# Side chain by side chain: a minibinder for an AAA family ATPase

The target was an AAA family ATPase from Bacteroidales.

Target sequence: MGFYTKVEYHTNEGRIDLVLQTDQYIYIMEFKLNGTAEEALQQIKEKHYALPFEADSRKLLRIGINFSSKTRNIEKWLAED

Starting minibinder: HLKRLFMKRLVSIGATLIKLGMSSADALLVVKAIAEIVFYRETGEKFSKKEIKKLEKAIEKLVEAEGEDPEEVAKEVKKEL

All structures and binding changes described here were computed predictions, not experimental observations.

## The binder's N-terminus and the face of helix 2

Carrying L2→F, near the beginning of helix 1, the binder was predicted to attach far less firmly than the starting design, which remained the baseline. The leucine had only grazed the target's M1, whereas the phenylalanine rested against it. A larger hydrophobic side chain making closer contact can look like progress, and the contacts did not explain why it fared so badly.

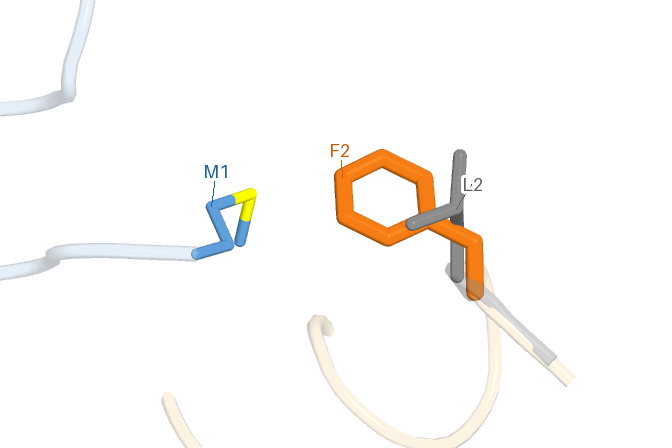
L2→F beside the target's M1, with the old side chain in gray, the new one in orange and the target residue in blue. Throughout, dashed lines are the polar contacts of just the one model drawn; the description keeps to bonds found in a majority of the models.

The A33→L variant, in helix 2, was expected to leave the binder much less able to bind, and it was dropped. Alanine had fitted against the target's F67 and I74. Leucine kept I74 but traded F67 for I65, and other contacts along the helix disappeared: binder L29 lost target R72, binder I37 lost target I65, and binder V38 lost target M29. Leucine suits such oily surroundings chemically, so the likely problem was bulk that kept the helix from settling.

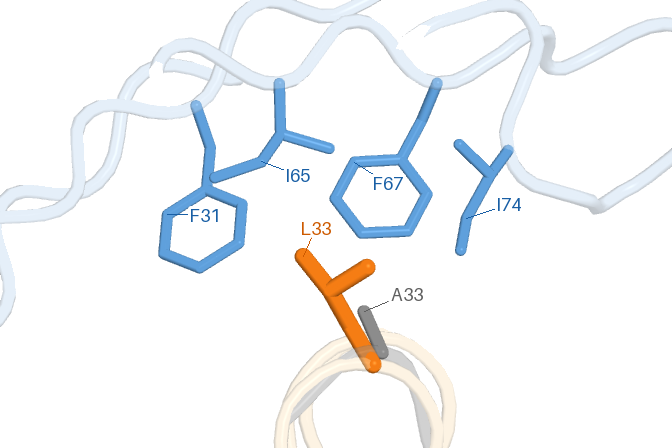
A33→L among the target's F31, I65, F67 and I74.

I'd call I37→F, one turn further along, a heavy loser for predicted binding. The baseline's isoleucine nestled among the target's I63, I65 and W77, a hydrophobic patch on its strands. With phenylalanine, the binder shifted to a different pose and the ring met target V7 instead. The binder also lost the hydrogen bond from its R9 to the backbone of target F3, and its A33 and V38 parted from target I74 and L20, respectively. The patch apparently could not accommodate the ring, and I37 stayed.

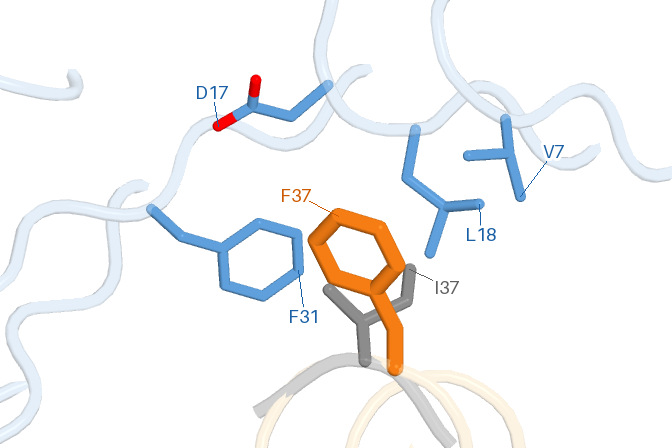
I37→F near the target's V7, D17, L18 and F31, with the old binder laid onto the new pose.

Predicted affinity after E42→Q stood far below that of the baseline. Glutamate, late in helix 2, had touched the target's T22 and Y27 and formed hydrogen bonds with both. With glutamine, the binder could not be placed reliably on the target. The two side chains are nearly the same size, which suggests that the charged carboxylate, a stronger hydrogen bond acceptor than the amide, was what mattered. The glutamate was retained.

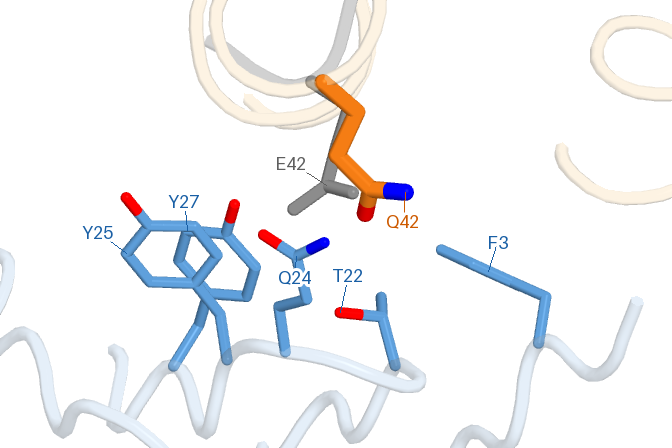
E42→Q with the target's F3, T22, Q24, Y25 and Y27.

## Helix 1 and the target's N-terminal loop

With R9→Q in helix 1, the binder was predicted to hold the target less firmly, so the baseline was unchanged. Arginine had both leaned on the target's F3 and donated a hydrogen bond to its backbone. Glutamine preserved the contact but lost the bond. It can donate hydrogen bonds too, but it is shorter and uncharged, and may have lacked the reach.

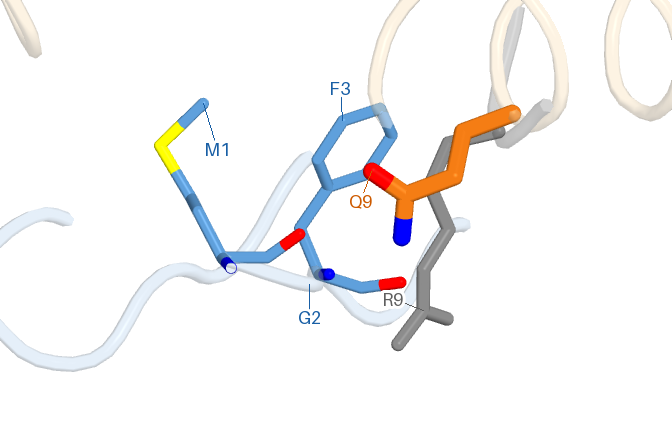
R9→Q beside the target's M1, G2 and F3.

The R9→N variant left the binder, as modelled, far less able to bind, and it was also set aside. Asparagine likewise touched target F3 without bonding to its backbone. It is one carbon shorter than glutamine, which would fit a need for reach, although the contacts alone did not account for the steeper fall.

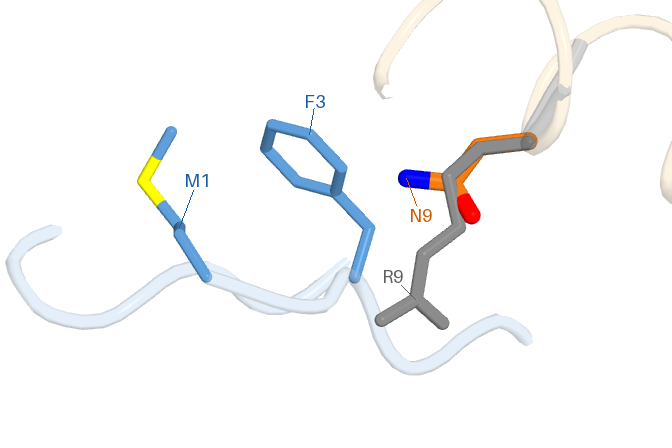
R9→N beside the target's M1 and F3.

## Early helix 2 and the connecting loop

Going by the prediction, I'd call L29→P a serious loser for binding. Leucine, in helix 2, had lain against the target's F67 and R72, while proline reached only F67. Binder V30 and I34 picked up target I16 and L18, respectively, but binder I37 lost target I65. Proline lacks the backbone NH that a helix uses for hydrogen bonding, so it may have distorted the helix as well as covering less of the target. Leucine stayed.

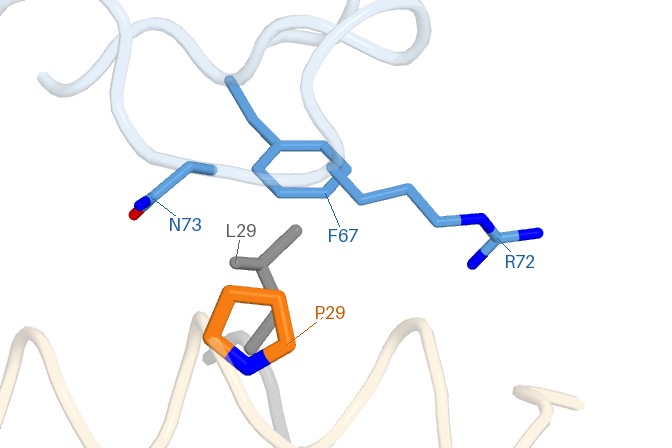
L29→P with the target's F67, R72 and N73.

Computed affinity after M22→F, in the loop between helices 1 and 2, stood above that of the baseline. Methionine had touched the target's Y9 and I16, and phenylalanine kept I16 while giving up Y9. The new contacts appeared on helix 1, where binder I13 moved from target T5 to V7 and Y9, and binder T16 also met Y9. A plausible reading is that the rigid ring suited the hydrophobic I16 and helped seat helix 1 along the neighboring strand. This variant became the baseline.

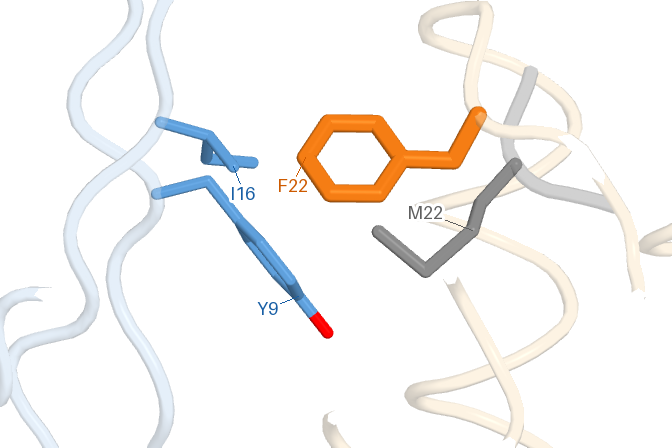
M22→F next to the target's Y9 and I16.

## Helix 1 along the target's strands

Carrying R9→M on top of F22, the binder was expected to attach less firmly. In the new baseline, R9 touched the target's T5 and formed its hydrogen bond there. Methionine spread across target F3, T5 and L20 but made no such bond. Binder L5 gained target F3, and binder I13 moved to target T5 and L18, while the I13 and T16 contacts that had arrived with F22 vanished. Every replacement for R9 had cost a hydrogen bond, and extra hydrophobic contact seemingly did not repay it. Arginine was kept.

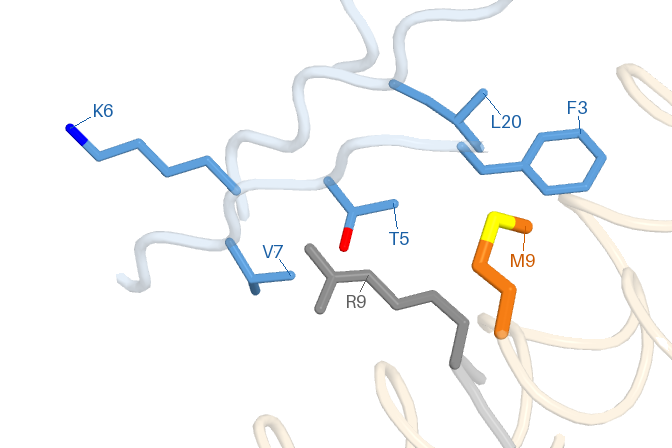
R9→M among the target's F3, T5, K6, V7 and L20.

The L20→I variant, at the end of the binder's helix 1, was predicted to be less able to bind and was not carried forward. Leucine had rested on the ring of the target's Y9, whereas isoleucine only skimmed V7 and Y9. These side chains have the same atoms, but isoleucine branches closer to the backbone. Leucine's forked tip probably put the bulk where the tyrosine could meet it.

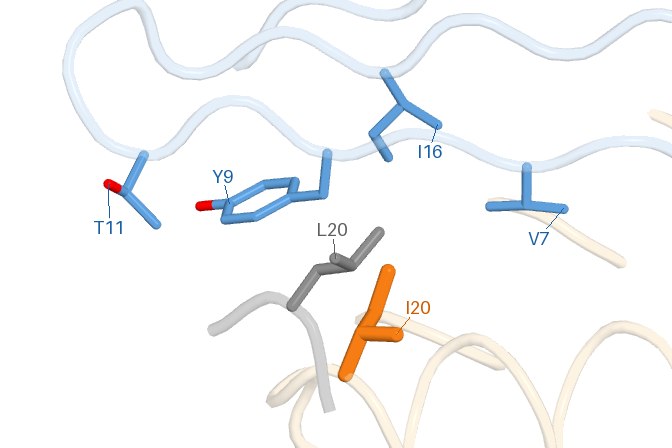
L20→I near the target's V7, Y9, T11 and I16.

## Helix 2, from rim to core

I'd call A25→E, early in helix 2, about neutral for predicted binding. Alanine had only brushed the target's R72, and glutamate did the same. Opposite charges near each other might suggest a salt bridge, but none appeared at this position. At the rim of an interface, a flexible charged side chain can be just as well served by water. The baseline kept its alanine.

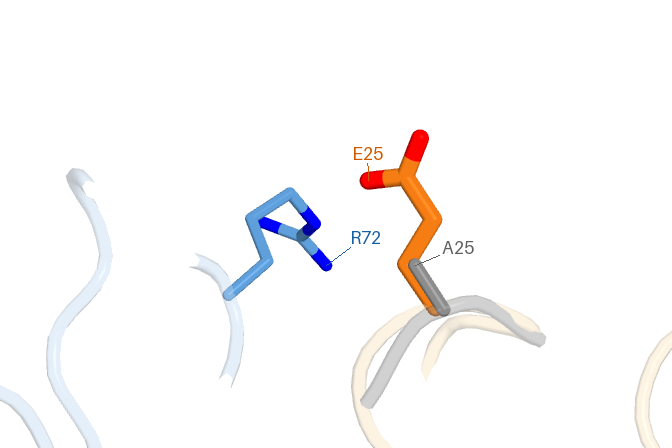
A25→E near the target's R72.

Modelled affinity after V38→F fell far below the baseline's. Valine had sat in the hydrophobic core of the interface, against the target's L20, Y27 and M29. The phenylalanine variant gave no trustworthy bound arrangement, so there were no new contacts to compare. Most likely a space that suited valine was too tight for an aromatic ring, and the substitution was discarded.

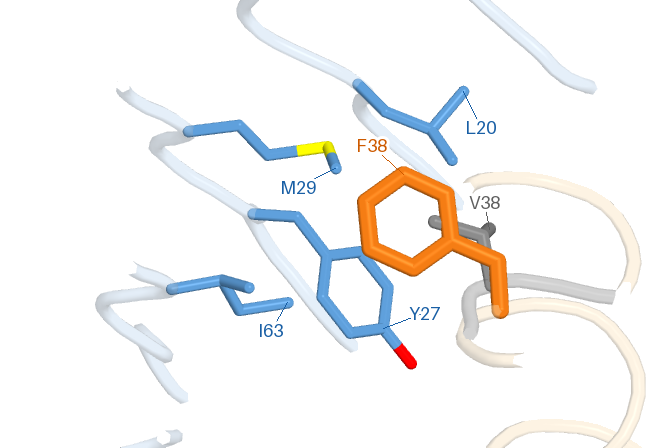
V38→F among the target's L20, Y27, M29 and I63.

With I37→V, the binder was predicted to attach far less firmly. Valine is only one carbon smaller than the isoleucine that spanned the target's I63, I65 and W77, yet the binder's position on the target became uncertain. Together with the phenylalanine result, this pointed to a site demanding a close match in shape, where too little side chain was harmful and so was too much. I37 again stayed.

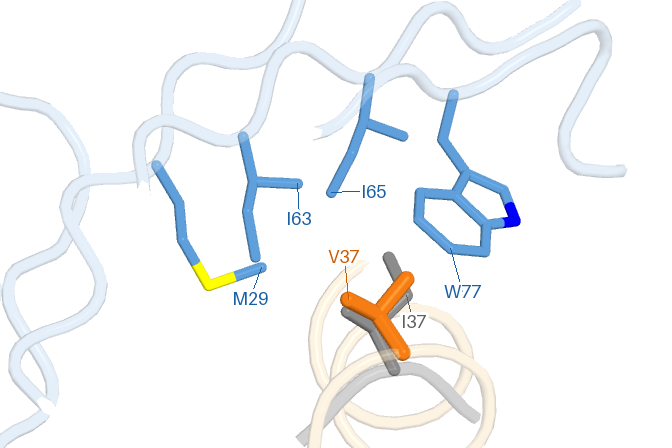
I37→V among the target's M29, I63, I65 and W77.

The A25→Y variant was computed to leave the binder much less able to bind, and it was rejected. Tyrosine lay against the target's R72, which alanine had hardly reached, but the contacts of helix 1 rearranged. Binder I13 slipped from target V7 and Y9 back to T5, binder T16 traded target Y9 for V7, and binder L20 gained V7. Since glutamate had been tolerated here, the bulky ring may have nudged the binder out of the seating it had gained with F22.

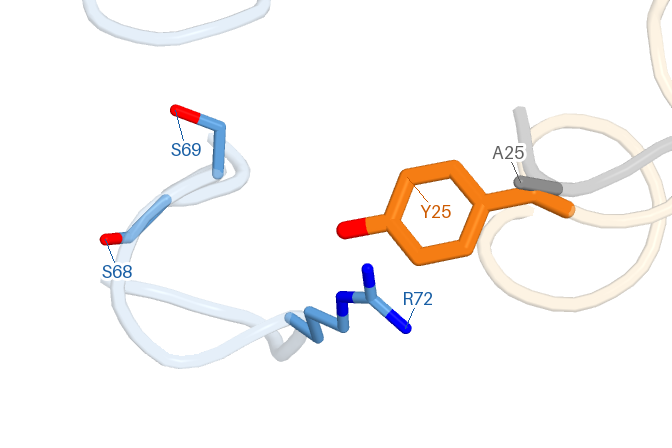
A25→Y beside the target's S68, S69 and R72.

I'd count A33→N as a big loser for predicted binding. Where alanine had tucked against the target's F67 and I74, asparagine left the binder without a dependable placement. Its amide is both larger and more polar, and burying it among hydrophobic side chains would mean giving up hydrogen bonds to water. With leucine also faring poorly, limited room was the simplest shared explanation, and alanine remained.

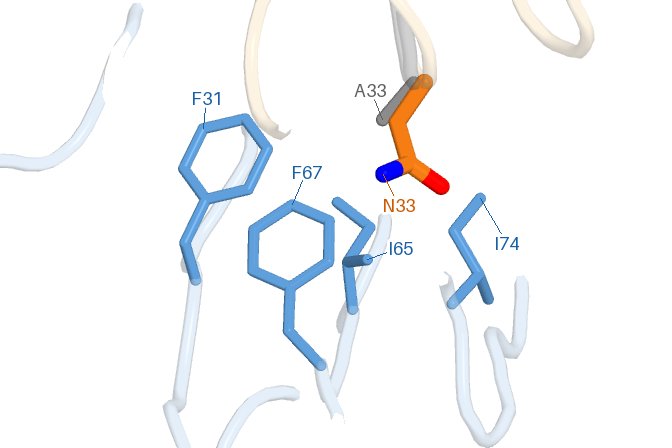
A33→N with the target's F31, I65, F67 and I74, the variant laid onto the earlier design's pose.

## Around the target's Y27 and F3

Predicted affinity after R41→H, late in helix 2, rose above the baseline's. Arginine had lain against the target's Y25, Y27 and L61. Histidine kept all of these and added a hydrogen bond to Y27, although binder V38 lost touch with target L20. A compact ring with polar nitrogens can meet a tyrosine's ring and bond to its hydroxyl, which probably explains the gain. H41 joined F22 in the baseline.

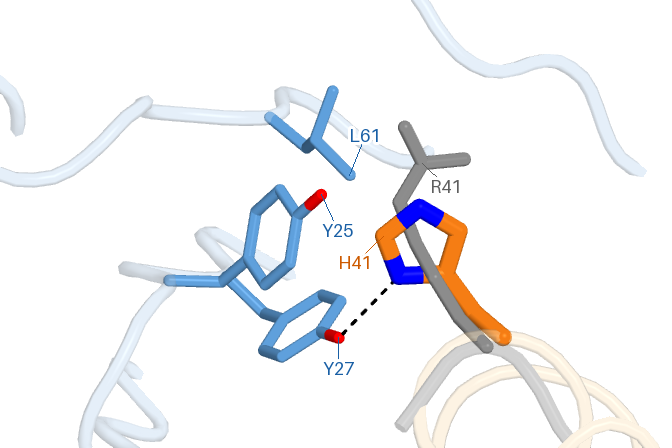
R41→H with the target's Y25, Y27 and L61.

Carrying F6→Q in helix 1, the binder was expected to attach about as firmly as the baseline. Glutamine touched the target's F3, as phenylalanine had. Elsewhere, binder V38 regained target L20, while binder L17, F22 and I37 lost target I16, G14 and I65, respectively. An aromatic ring did not seem essential at position 6, but the substitution offered no clear gain and was not kept.

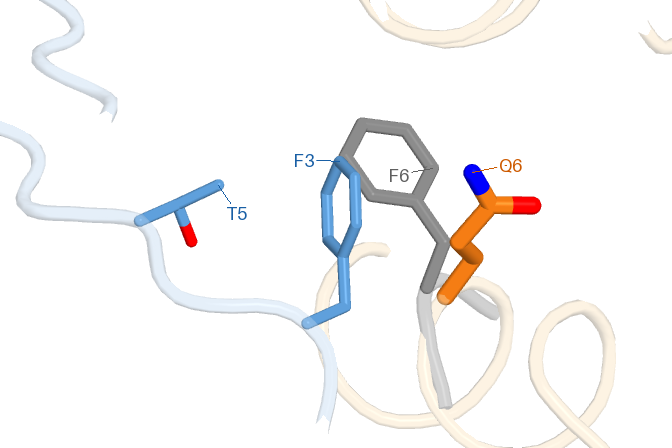
F6→Q beside the target's F3 and T5.

## What this target wants from a binder

The best design overall carried M22→F and R41→H. It was predicted to bind better than the starting design, and its interface was modelled with confidence.

Final sequence: HLKRLFMKRLVSIGATLIKLGFSSADALLVVKAIAEIVFYHETGEKFSKKEIKKLEKAIEKLVEAEGEDPEEVAKEVKKEL

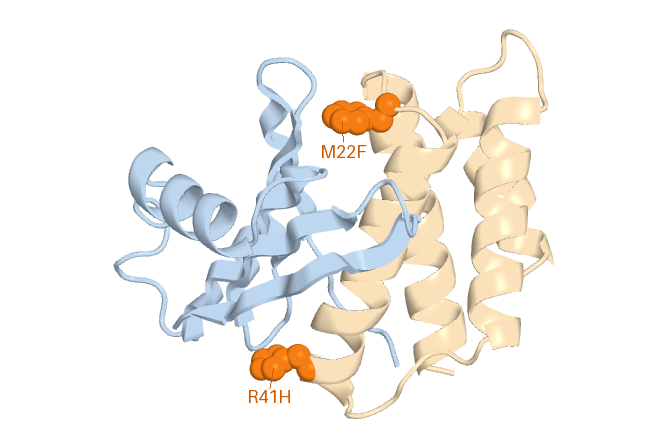
The final complex, with the target in pale blue, the binder in pale orange and the substituted side chains F22 and H41 as orange spheres.

The predictions favored a closely fitted hydrophobic face on helix 2. That meant a tiny alanine at binder position 33 against target F67 and I74, isoleucine at 37 against I63, I65 and W77, compact valine at 38 against Y27 and M29, and leucine at 29 against F67 and R72. Binder V30 and I34 completed this face but were never varied. Alongside it, the predictions preferred leucine at binder position 20 on target Y9, and phenylalanine at 22 on target G14, R15 and I16.

Around that core, they favored specific hydrogen bonding partners: the binder's long R9 for target T5, its H41 for target Y27, and its acidic E42 for target T22 and Y27. Binder positions 6 and 25 offered some latitude, accepting glutamine and glutamate, respectively.

The changes to avoid, according to the predictions, were extra bulk at binder positions 33, 37 or 38, trimming at 37, branching near the backbone at 20, proline at 29, aromatic rings at 2 or 25, and giving up the hydrogen bonds at 9 or 42. A new local contact was a poor guide by itself, and each side chain was best judged by how both helices sat on the target afterward.